# Nanobody mutations against a polymerase beta nucleotidyltransferase domain-containing protein

Target, polymerase beta nucleotidyltransferase domain-containing protein: MELEKLPKSIQDELNIAKEIILTAGAKEIYIFGSIARGDYSDNSDIDLAIIGLEKSKFFHVYGELLEKLRHDIDVIGLDYDNEFSTELKKSGTLIRVA

Starting nanobody, numbered sequentially along the chain: QVQLQESGGGLVQAGGSLKLSCTASGLTGVIIHLGWFRQIARKKREFVASIFNDLGEGNYLDSVKGRFIISRDDAKNTLYLQMNSLKPEDTAVYYCAAYVKRRNDDISIPKWYWGQGTQVTVSS

This is the structural model for those sequences.
């Protein structure tokens, strides 16, 4: 997946999301779902997986994403559930963006 | 199918109190995190309070700290928000949100679920 080939609107939203999430202390950010599979439109949901964000900050970060972004956002804590993270890495639908 | 149902909203005078409830039904998994968001007119939703299944302590938007108390009853799959010392600025639609790990999916992807909201109106 070449991130620079995504629609400009999605790229701009990803840049905003990266700044919010990294400022809150997260270590890694990935996209998954339809965008990561290349099955997207300009209005596609943005599905994000985060590593290294403290659980106490998770809802705050999600709230800020909902406030600042125009796309529908879904966010998961990838290191909160080791079984899920192992399965998602095996499926190969996870693309690092930070 | 997971459904969240809020109740307890209404009209109250400034300085008053309300207690919101949110009951989850149709669960096919484990609720990991619960929280409240609100939407003030002409604004996007903002975080209000959250509580984690394994920590027990609430986290709050700075402007509601000391006035709002989040709690949960896991046996009833119910989330509460006690709102004290209400101000007109607290007027909003309040939404319950849940981050749920589903057991029966091919991939155990956690998902966010939202209630339909309950109106809280604080008059001066």
């Amino acid at each position: 997946m070449e991130l620079e080939k995504l629609p400009k609107s999605i790229q701009d939203e990803l840049n905003i999301a990266k700044e919010i999430i990294l400022t809150a202390g997260a270590k890694e950010i990935y996209i998954f779902g339809s965008i990561a599979r290349g099955d997207y439109s300009d209005n596609s949901d943005i599905d994000l997986a985060i590593i290294g964000l403290e659980k106490s900050k998770f809802f705050h970060v999600y709230g800020e994403l909902l406030e600042k972004l125009r796309h529908d956002i879904d966010v998961i804590g990838l290191d909160y559930d080791n079984e899920f993270s192992t399965e998602l890495k095996k499926s190969g639908t996870l693309i690092r963006v930070a | 199918q997971v459904q969240l149902q809020e109740s307890g909203g209404g009209l109250v005078q400034a300085g008053g109190s309300l207690k919101l409830s949110c009951t989850a039904s149709g669960l096919t998994g484990v609720i990991i995190h619960l929280g409240w968001f609100r939407q003030i007119a002409r604004k996007k939703r903002e975080f209000v309070a959250s509580i984690f299944n394994d920590l027990g302590e609430g986290n709050y938007l700075d402007s509601v700290k000391g006035r709002f108390i989040i709690s949960r009853d896991d046996a009833k799959n119910t989330l509460y928000l006690q709102m004290n010392s209400l101000k007109p600025e607290d007027t909003a639609v309040y939404y319950c949100a849940a981050y749920v790990k589903r057991r029966n999916d091919d991939i155990s992807i956690p998902k966010w679920y939202w209630g339909q909201g309950t109106q809280v109106t604080v008059s001066s």

All structures here are predicted, and binding outcomes are computed from them rather than measured.

## p.Gly35Asp/p.Phe52Gly/p.Tyr99Asp/p.Ile109Leu

Computationally, this mutant binds unfavorably compared with the parent sequence, meaning the best design so far. In the parent, binder Tyr99 in CDR3 lies against target Phe58 and Ile76 and hydrogen-bonds to the target Gly77 backbone, while binder Gly35 grazes target Phe59. The mutant has no reliable pose. Burying aspartates beside nonpolar side chains is plausibly costly, but no mutation is isolated.

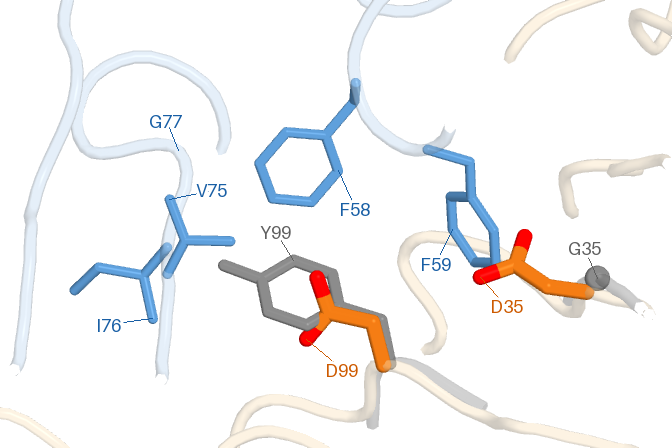
Binder p.Tyr99Asp/p.Gly35Asp overlaid on the parent pose near target Phe58, Phe59 and Ile76, with old side chains gray, new ones orange and target residues blue. These views use one predicted model apiece and draw its polar contacts as dashes; the description keeps to bonds found in a majority of the models.

## p.His33Asn/p.Gly35His/p.Phe52Tyr/p.Tyr99Ser

With these mutations, predicted association seems to deteriorate, and the binder cannot be placed confidently. Serine is probably too short to replace binder Tyr99 against target Phe58 and Ile76, and histidine at binder position 35 may crowd target Phe59. The starting design remains the parent.

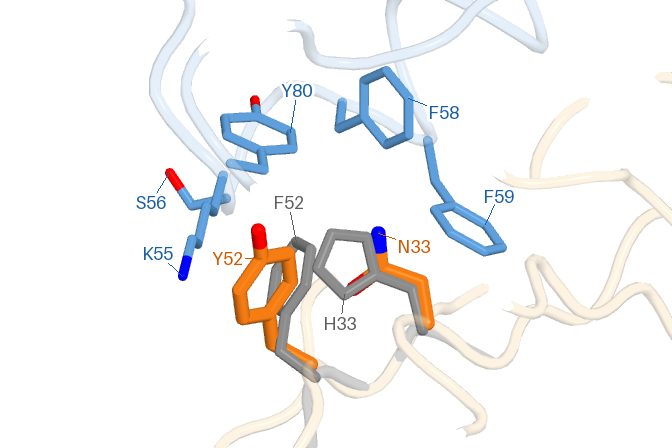
Binder p.Phe52Tyr/p.His33Asn overlaid on the parent pose near target Lys55, Phe59 and Tyr80.

## p.His33Asn

Note: p.His33Asn is expected to strengthen the complex greatly. In CDR1, binder His33 contacts target Phe59 and Tyr80; asparagine keeps only Phe59. However, binder Phe52 and Tyr99 now also reach that ring, suggesting that the smaller side chain lets its neighbors close around it. The previous mutant contained this same mutation, so its companions there masked a useful change. This mutant becomes the parent sequence.

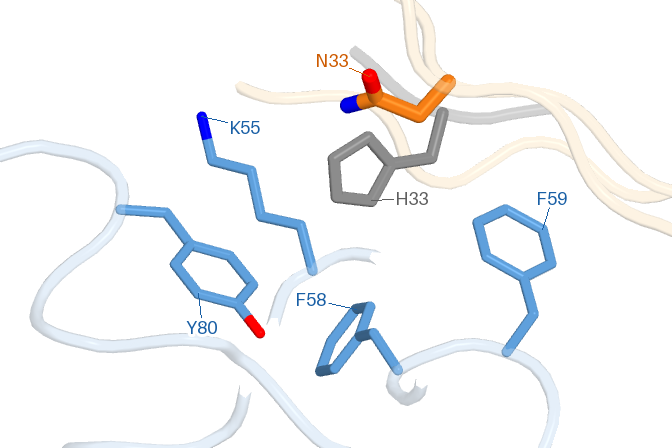
Binder p.His33Asn with target Lys55, Phe58, Phe59 and Tyr80.

## p.Asn33Thr/p.Tyr99Arg/p.Ile109Leu/p.Pro110Thr

Predicted binding after these mutations is far worse than that of the parent sequence, with no dependable pose. In the parent, binder Ile109 and Pro110 in CDR3 rest against target Ile76 and Phe84. Replacing proline may loosen the loop, while arginine at binder position 99 would bring charge among nonpolar groups.

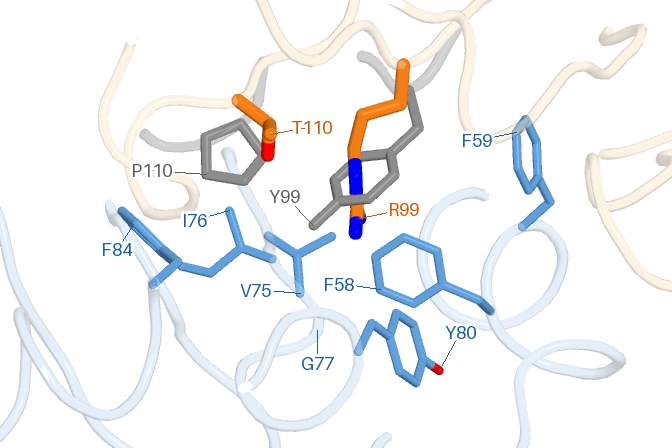
Binder p.Tyr99Arg/p.Pro110Thr overlaid on the parent pose near target Phe58, Ile76 and Phe84.

## p.Asn33Gly/p.Gly35Glu/p.Ala97Pro/p.Ile109Lys

Model output for this mutant: severely impaired binding, with uncertain placement. Binder Asn33, Gly35 and Ala97 all border target Phe59 in the parent. Glycine removes a contacting side chain, proline may distort the base of CDR3, and glutamate and lysine would face hydrophobic surfaces. Any of these could contribute.

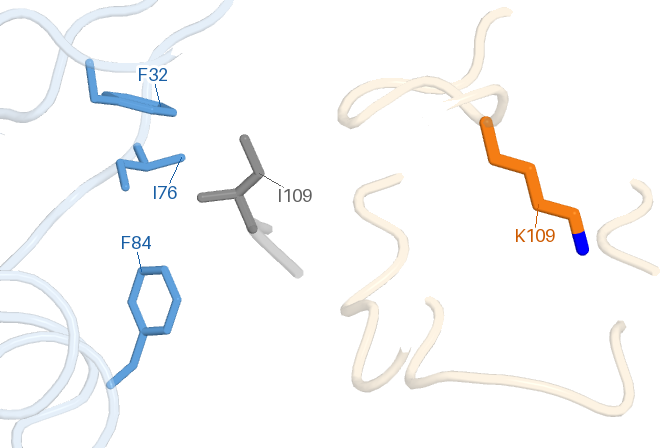
Binder p.Ile109Lys overlaid on the parent pose near target Phe32, Ile76 and Phe84.

## p.Tyr99Leu

Computationally, the binder carrying p.Tyr99Leu binds very unfavorably compared with the parent sequence and has no trustworthy pose. The tyrosine contacts target Phe58, Phe59 and Ile76 and hydrogen-bonds to the target Gly77 backbone. Leucine has neither a flat ring nor a polar group, so hydrophobicity alone appears insufficient.

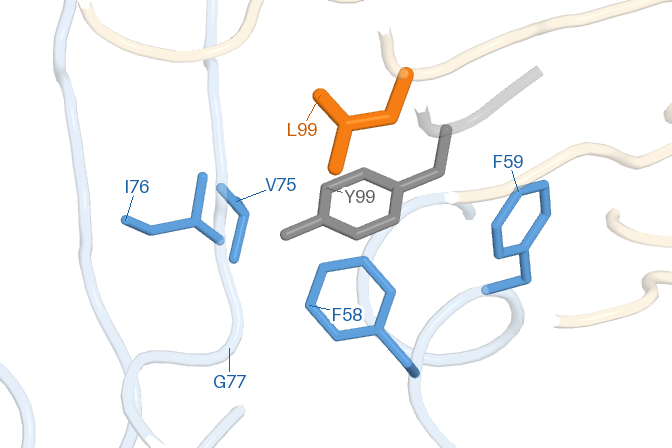
Binder p.Tyr99Leu with target Phe58, Phe59, Ile76 and Gly77.

## p.Tyr99His

With p.Tyr99His, modelled association seems to deteriorate sharply. Histidine retains an aromatic ring and can form hydrogen bonds, but is shorter than tyrosine. In this parent it may fail to reach target Gly77, although the pose is too uncertain to tell.

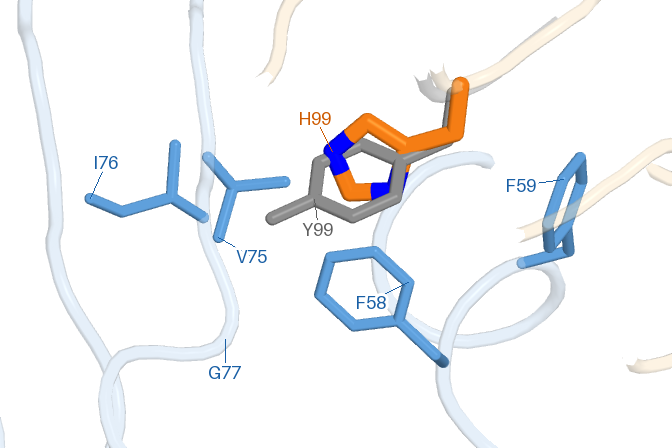
Binder p.Tyr99His overlaid on the parent pose near target Phe58, Ile76 and Gly77.

## p.Leu34His/p.Gly35Phe/p.Tyr99Asn/p.Pro110Leu

Note: this combination is expected to weaken the complex greatly, and no convincing pose emerges. It removes the binder Tyr99 ring and changes binder Pro110, both of which meet target Ile76. Binder Leu34 and Gly35 only skim target Phe59, so replacing them might instead disturb the nanobody's own packing.

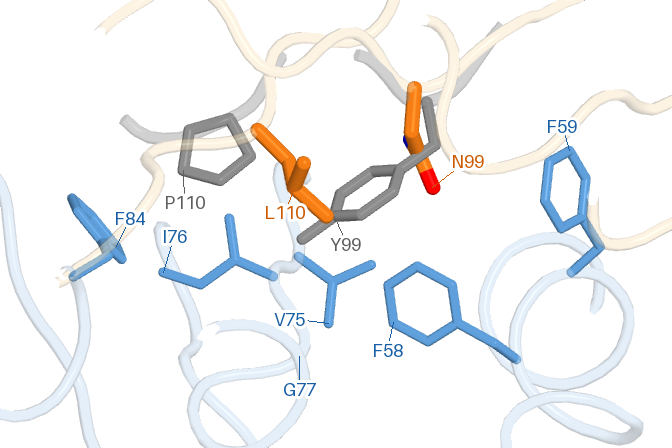
Binder p.Pro110Leu/p.Tyr99Asn overlaid on the parent pose near target Phe58, Ile76 and Phe84.

## p.Gly35Pro/p.Phe52Gln/p.Tyr99Met/p.Ser108Ala

Predicted binding after these mutations is far worse than that of the parent sequence, and the pose shifts. Binder Met99 keeps target Ile76 but loses Phe58, Phe59 and the Gly77 hydrogen bond. Binder Gln52 merely brushes target Lys55, whereas phenylalanine engaged Lys55, Phe58 and Phe59.

Binder Pro35 gains contact with target Phe59, and binder Lys101 and Lys111 form salt bridges with target Glu83 and Asp45, respectively. These gains apparently cannot replace the lost aromatic packing and backbone bonding.

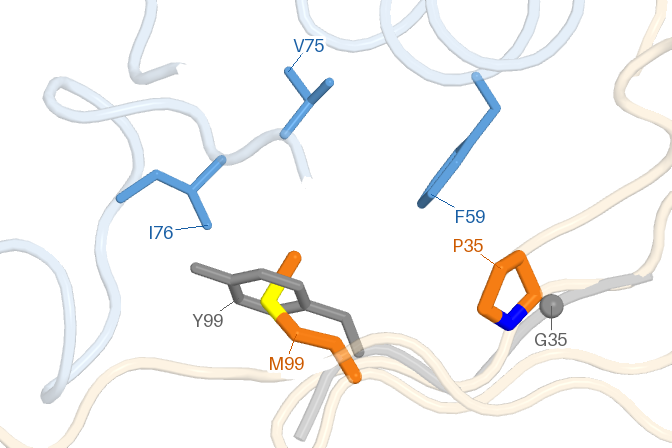
Binder p.Tyr99Met/p.Gly35Pro near target Phe59, Val75 and Ile76, with the parent overlaid on the new pose.

## p.Thr28Asp/p.Ile32Leu/p.Tyr99His/p.Trp112Asn

Model output for this mutant: improved binding. Binder His99 retains the tyrosine's contacts, including the target Gly77 hydrogen bond, and adds target Tyr80. Binder Asn112, also in CDR3, gives up the tryptophan's contacts with target Phe58 and Phe59, keeps Tyr62 and the Val75 backbone hydrogen bond, and adds a hydrogen bond to target Asp74. In CDR1, binder Leu32 newly reaches target Tyr80, while binder position 28 still makes no persistent contact.

Elsewhere, binder Asn33 gains a hydrogen bond to the target Lys55 backbone, although binder Asp54 loses its salt bridge to that lysine and binder Phe52 leaves target Phe58 and Phe59. Histidine alone was strongly disfavored, so context matters: perhaps the smaller Asn112 lets CDR3 settle closer. All four mutations pass into the parent sequence.

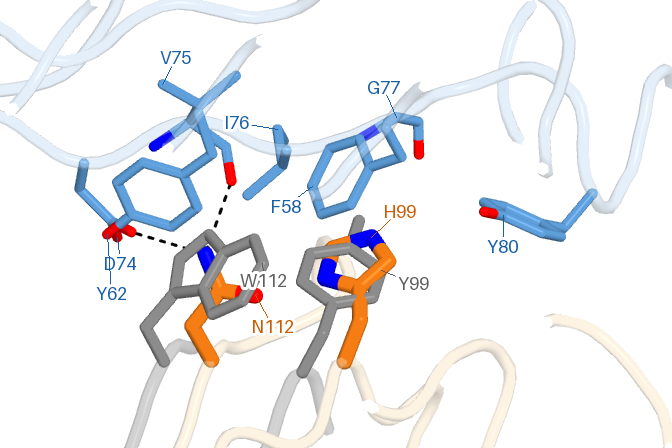
Binder p.Tyr99His/p.Trp112Asn with target Tyr62, Asp74, Val75, Gly77 and Tyr80.

## p.Leu32Met/p.Gly35Glu/p.Lys101His/p.Ser108Asp

Computationally, this mutant binds very unfavorably compared with the parent sequence, and its placement is unresolved. Histidine, usually neutral, is unlikely to preserve the salt bridge from binder Lys101 to target Asp81. The new carboxylates may also be poorly accommodated beside target Phe59 and Phe84.

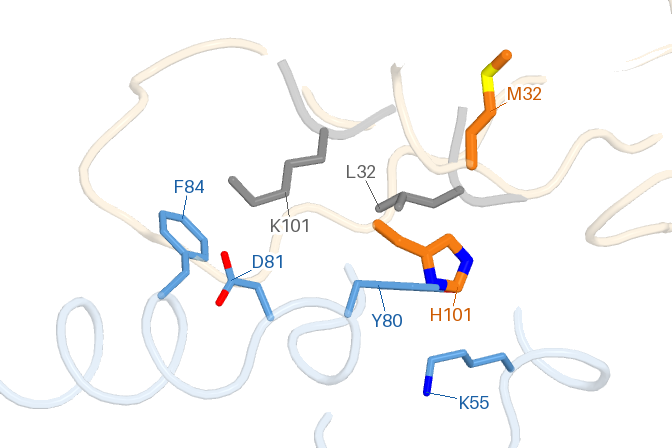
Binder p.Lys101His/p.Leu32Met overlaid on the parent pose near target Tyr80 and Asp81.

## p.Phe52Tyr

With p.Phe52Tyr, predicted association seems to hold. This CDR2 ring still lies against target Lys55 but loses target Tyr80, suggesting that the hydroxyl is tolerated and that this particular contact is dispensable. The parent keeps Phe52.

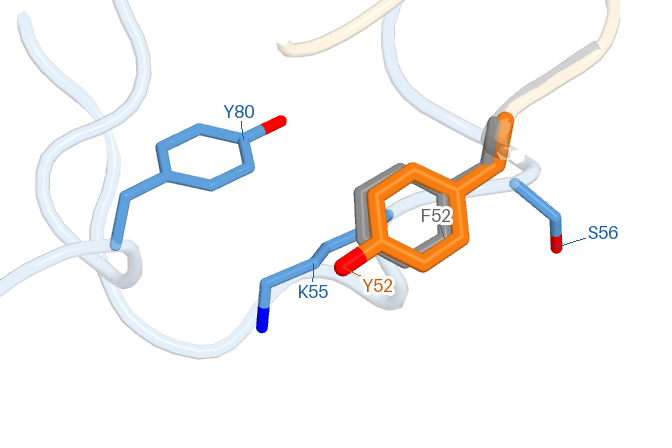
Binder p.Phe52Tyr with target Lys55, Ser56 and Tyr80.

## p.Leu34Val/p.Gly35Met/p.Lys101Trp/p.Asn112Trp

Note: these mutations are expected to weaken the complex, which adopts a different pose. Binder Met35 meets target Phe59, and binder Trp101 trades the salt bridge with target Asp81 for contacts with target Glu83, Phe84 and Glu87. Binder Trp112 touches target Phe58 and Tyr62 without the hydrogen bonds to Asp74 and Val75. Added bulk seems a poor substitute for these polar interactions.

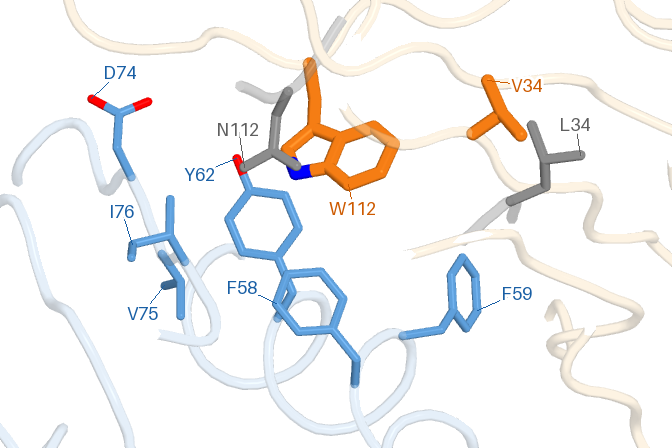
Binder p.Asn112Trp/p.Leu34Val with target Phe58, Phe59, Tyr62 and Asp74.

## p.Lys101Arg

Predicted binding after p.Lys101Arg is on par with that of the parent sequence. Arginine preserves the positive charge in CDR3 but only grazes target Asp81, so the salt bridge itself may contribute little. The parent keeps Lys101.

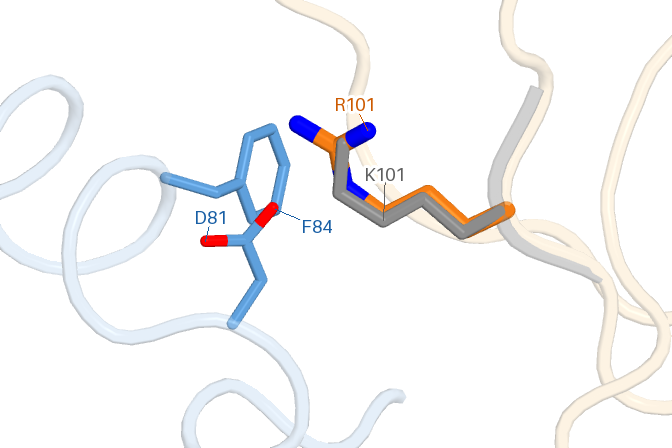
Binder p.Lys101Arg with target Asp81 and Phe84.

## p.Gly35Tyr

Model output for p.Gly35Tyr: severely impaired binding, without a credible pose. Binder Gly35 in CDR1 makes only marginal contact with target Phe59, but its lack of a side chain may leave room for that ring. Tyrosine would plausibly fill this space.

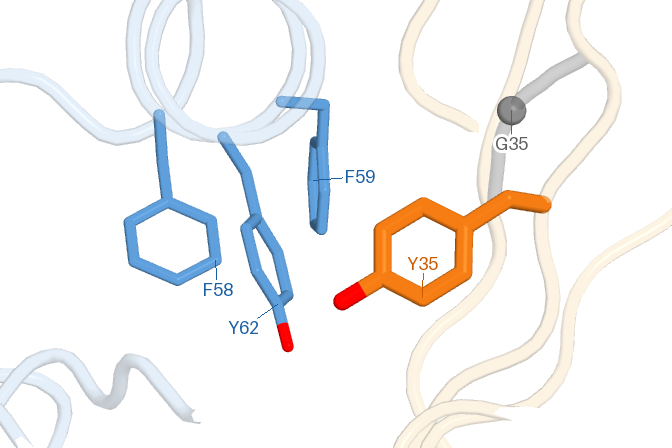
Binder p.Gly35Tyr with target Phe58, Phe59 and Tyr62.

## p.Leu34Ile/p.Ser50Val/p.Asp106Asn/p.Ser108Leu

Computationally, this mutant binds very unfavorably compared with the parent sequence. Binder positions 34 and 50 keep their contacts with target Phe59, binder positions 106 and 108 lose only glancing contact with target Phe84, and binder Phe52 gains target Ser56. These modest changes do not explain so large a decline.

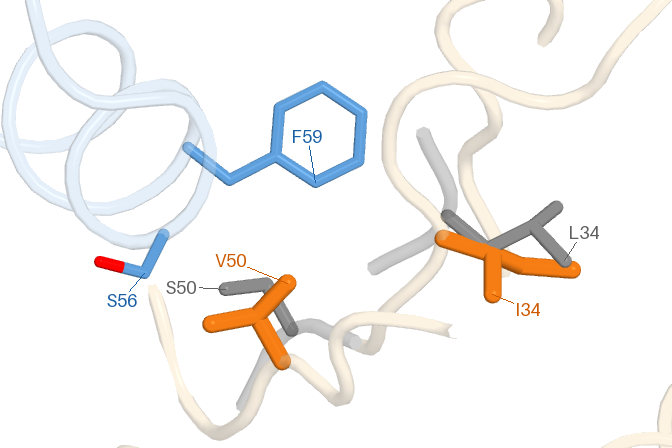
Binder p.Ser50Val/p.Leu34Ile with target Ser56 and Phe59.

## Final design and target preferences

The best design carries p.Thr28Asp/p.Ile32Leu/p.His33Asn/p.Tyr99His/p.Trp112Asn. It has a confidently modelled interface and is predicted to bind far better than the starting nanobody.

Final sequence: QVQLQESGGGLVQAGGSLKLSCTASGLDGVILNLGWFRQIARKKREFVASIFNDLGEGNYLDSVKGRFIISRDDAKNTLYLQMNSLKPEDTAVYYCAAHVKRRNDDISIPKNYWGQGTQVTVSS

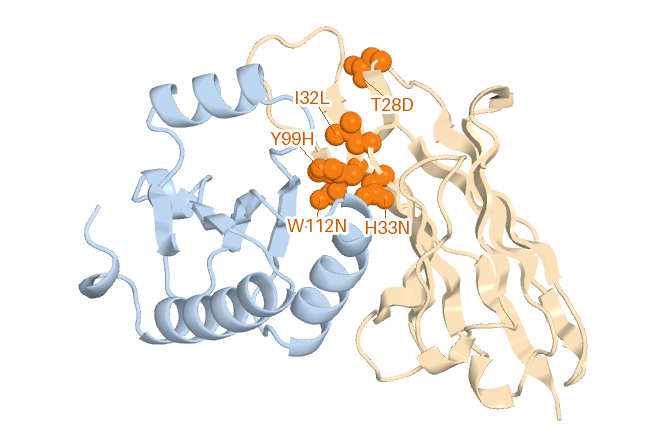
The final complex, with the target pale blue, the binder pale orange and side chains differing from the start as orange spheres.

The predictions favor a binder that surrounds target Phe59 without crowding it, using compact Asn33, Gly35, Ser50 and Ala97 alongside framework Phe37 and Phe47. Nonpolar contacts extend outward: binder Leu32 meets target Tyr80, binder Ile109 and Pro110 cover the patch around target Phe84, and binder Trp114 meets target Tyr62 and Leu66.

They also favor hydrogen bonds to the target strand from Asp74 to Gly77. Binder position 99 does best with a ring bearing a polar group: tyrosine, or histidine when accompanied by Asp28, Leu32 and Asn112. Binder position 52 accepts phenylalanine or tyrosine, and 101 lysine or arginine.

The predictions argue against tyrosine at binder position 35 and leucine at 99. Every other replacement of Gly35 and every other nonaromatic residue at 99, charged ones included, also fares poorly, though these appear only in combined mutants.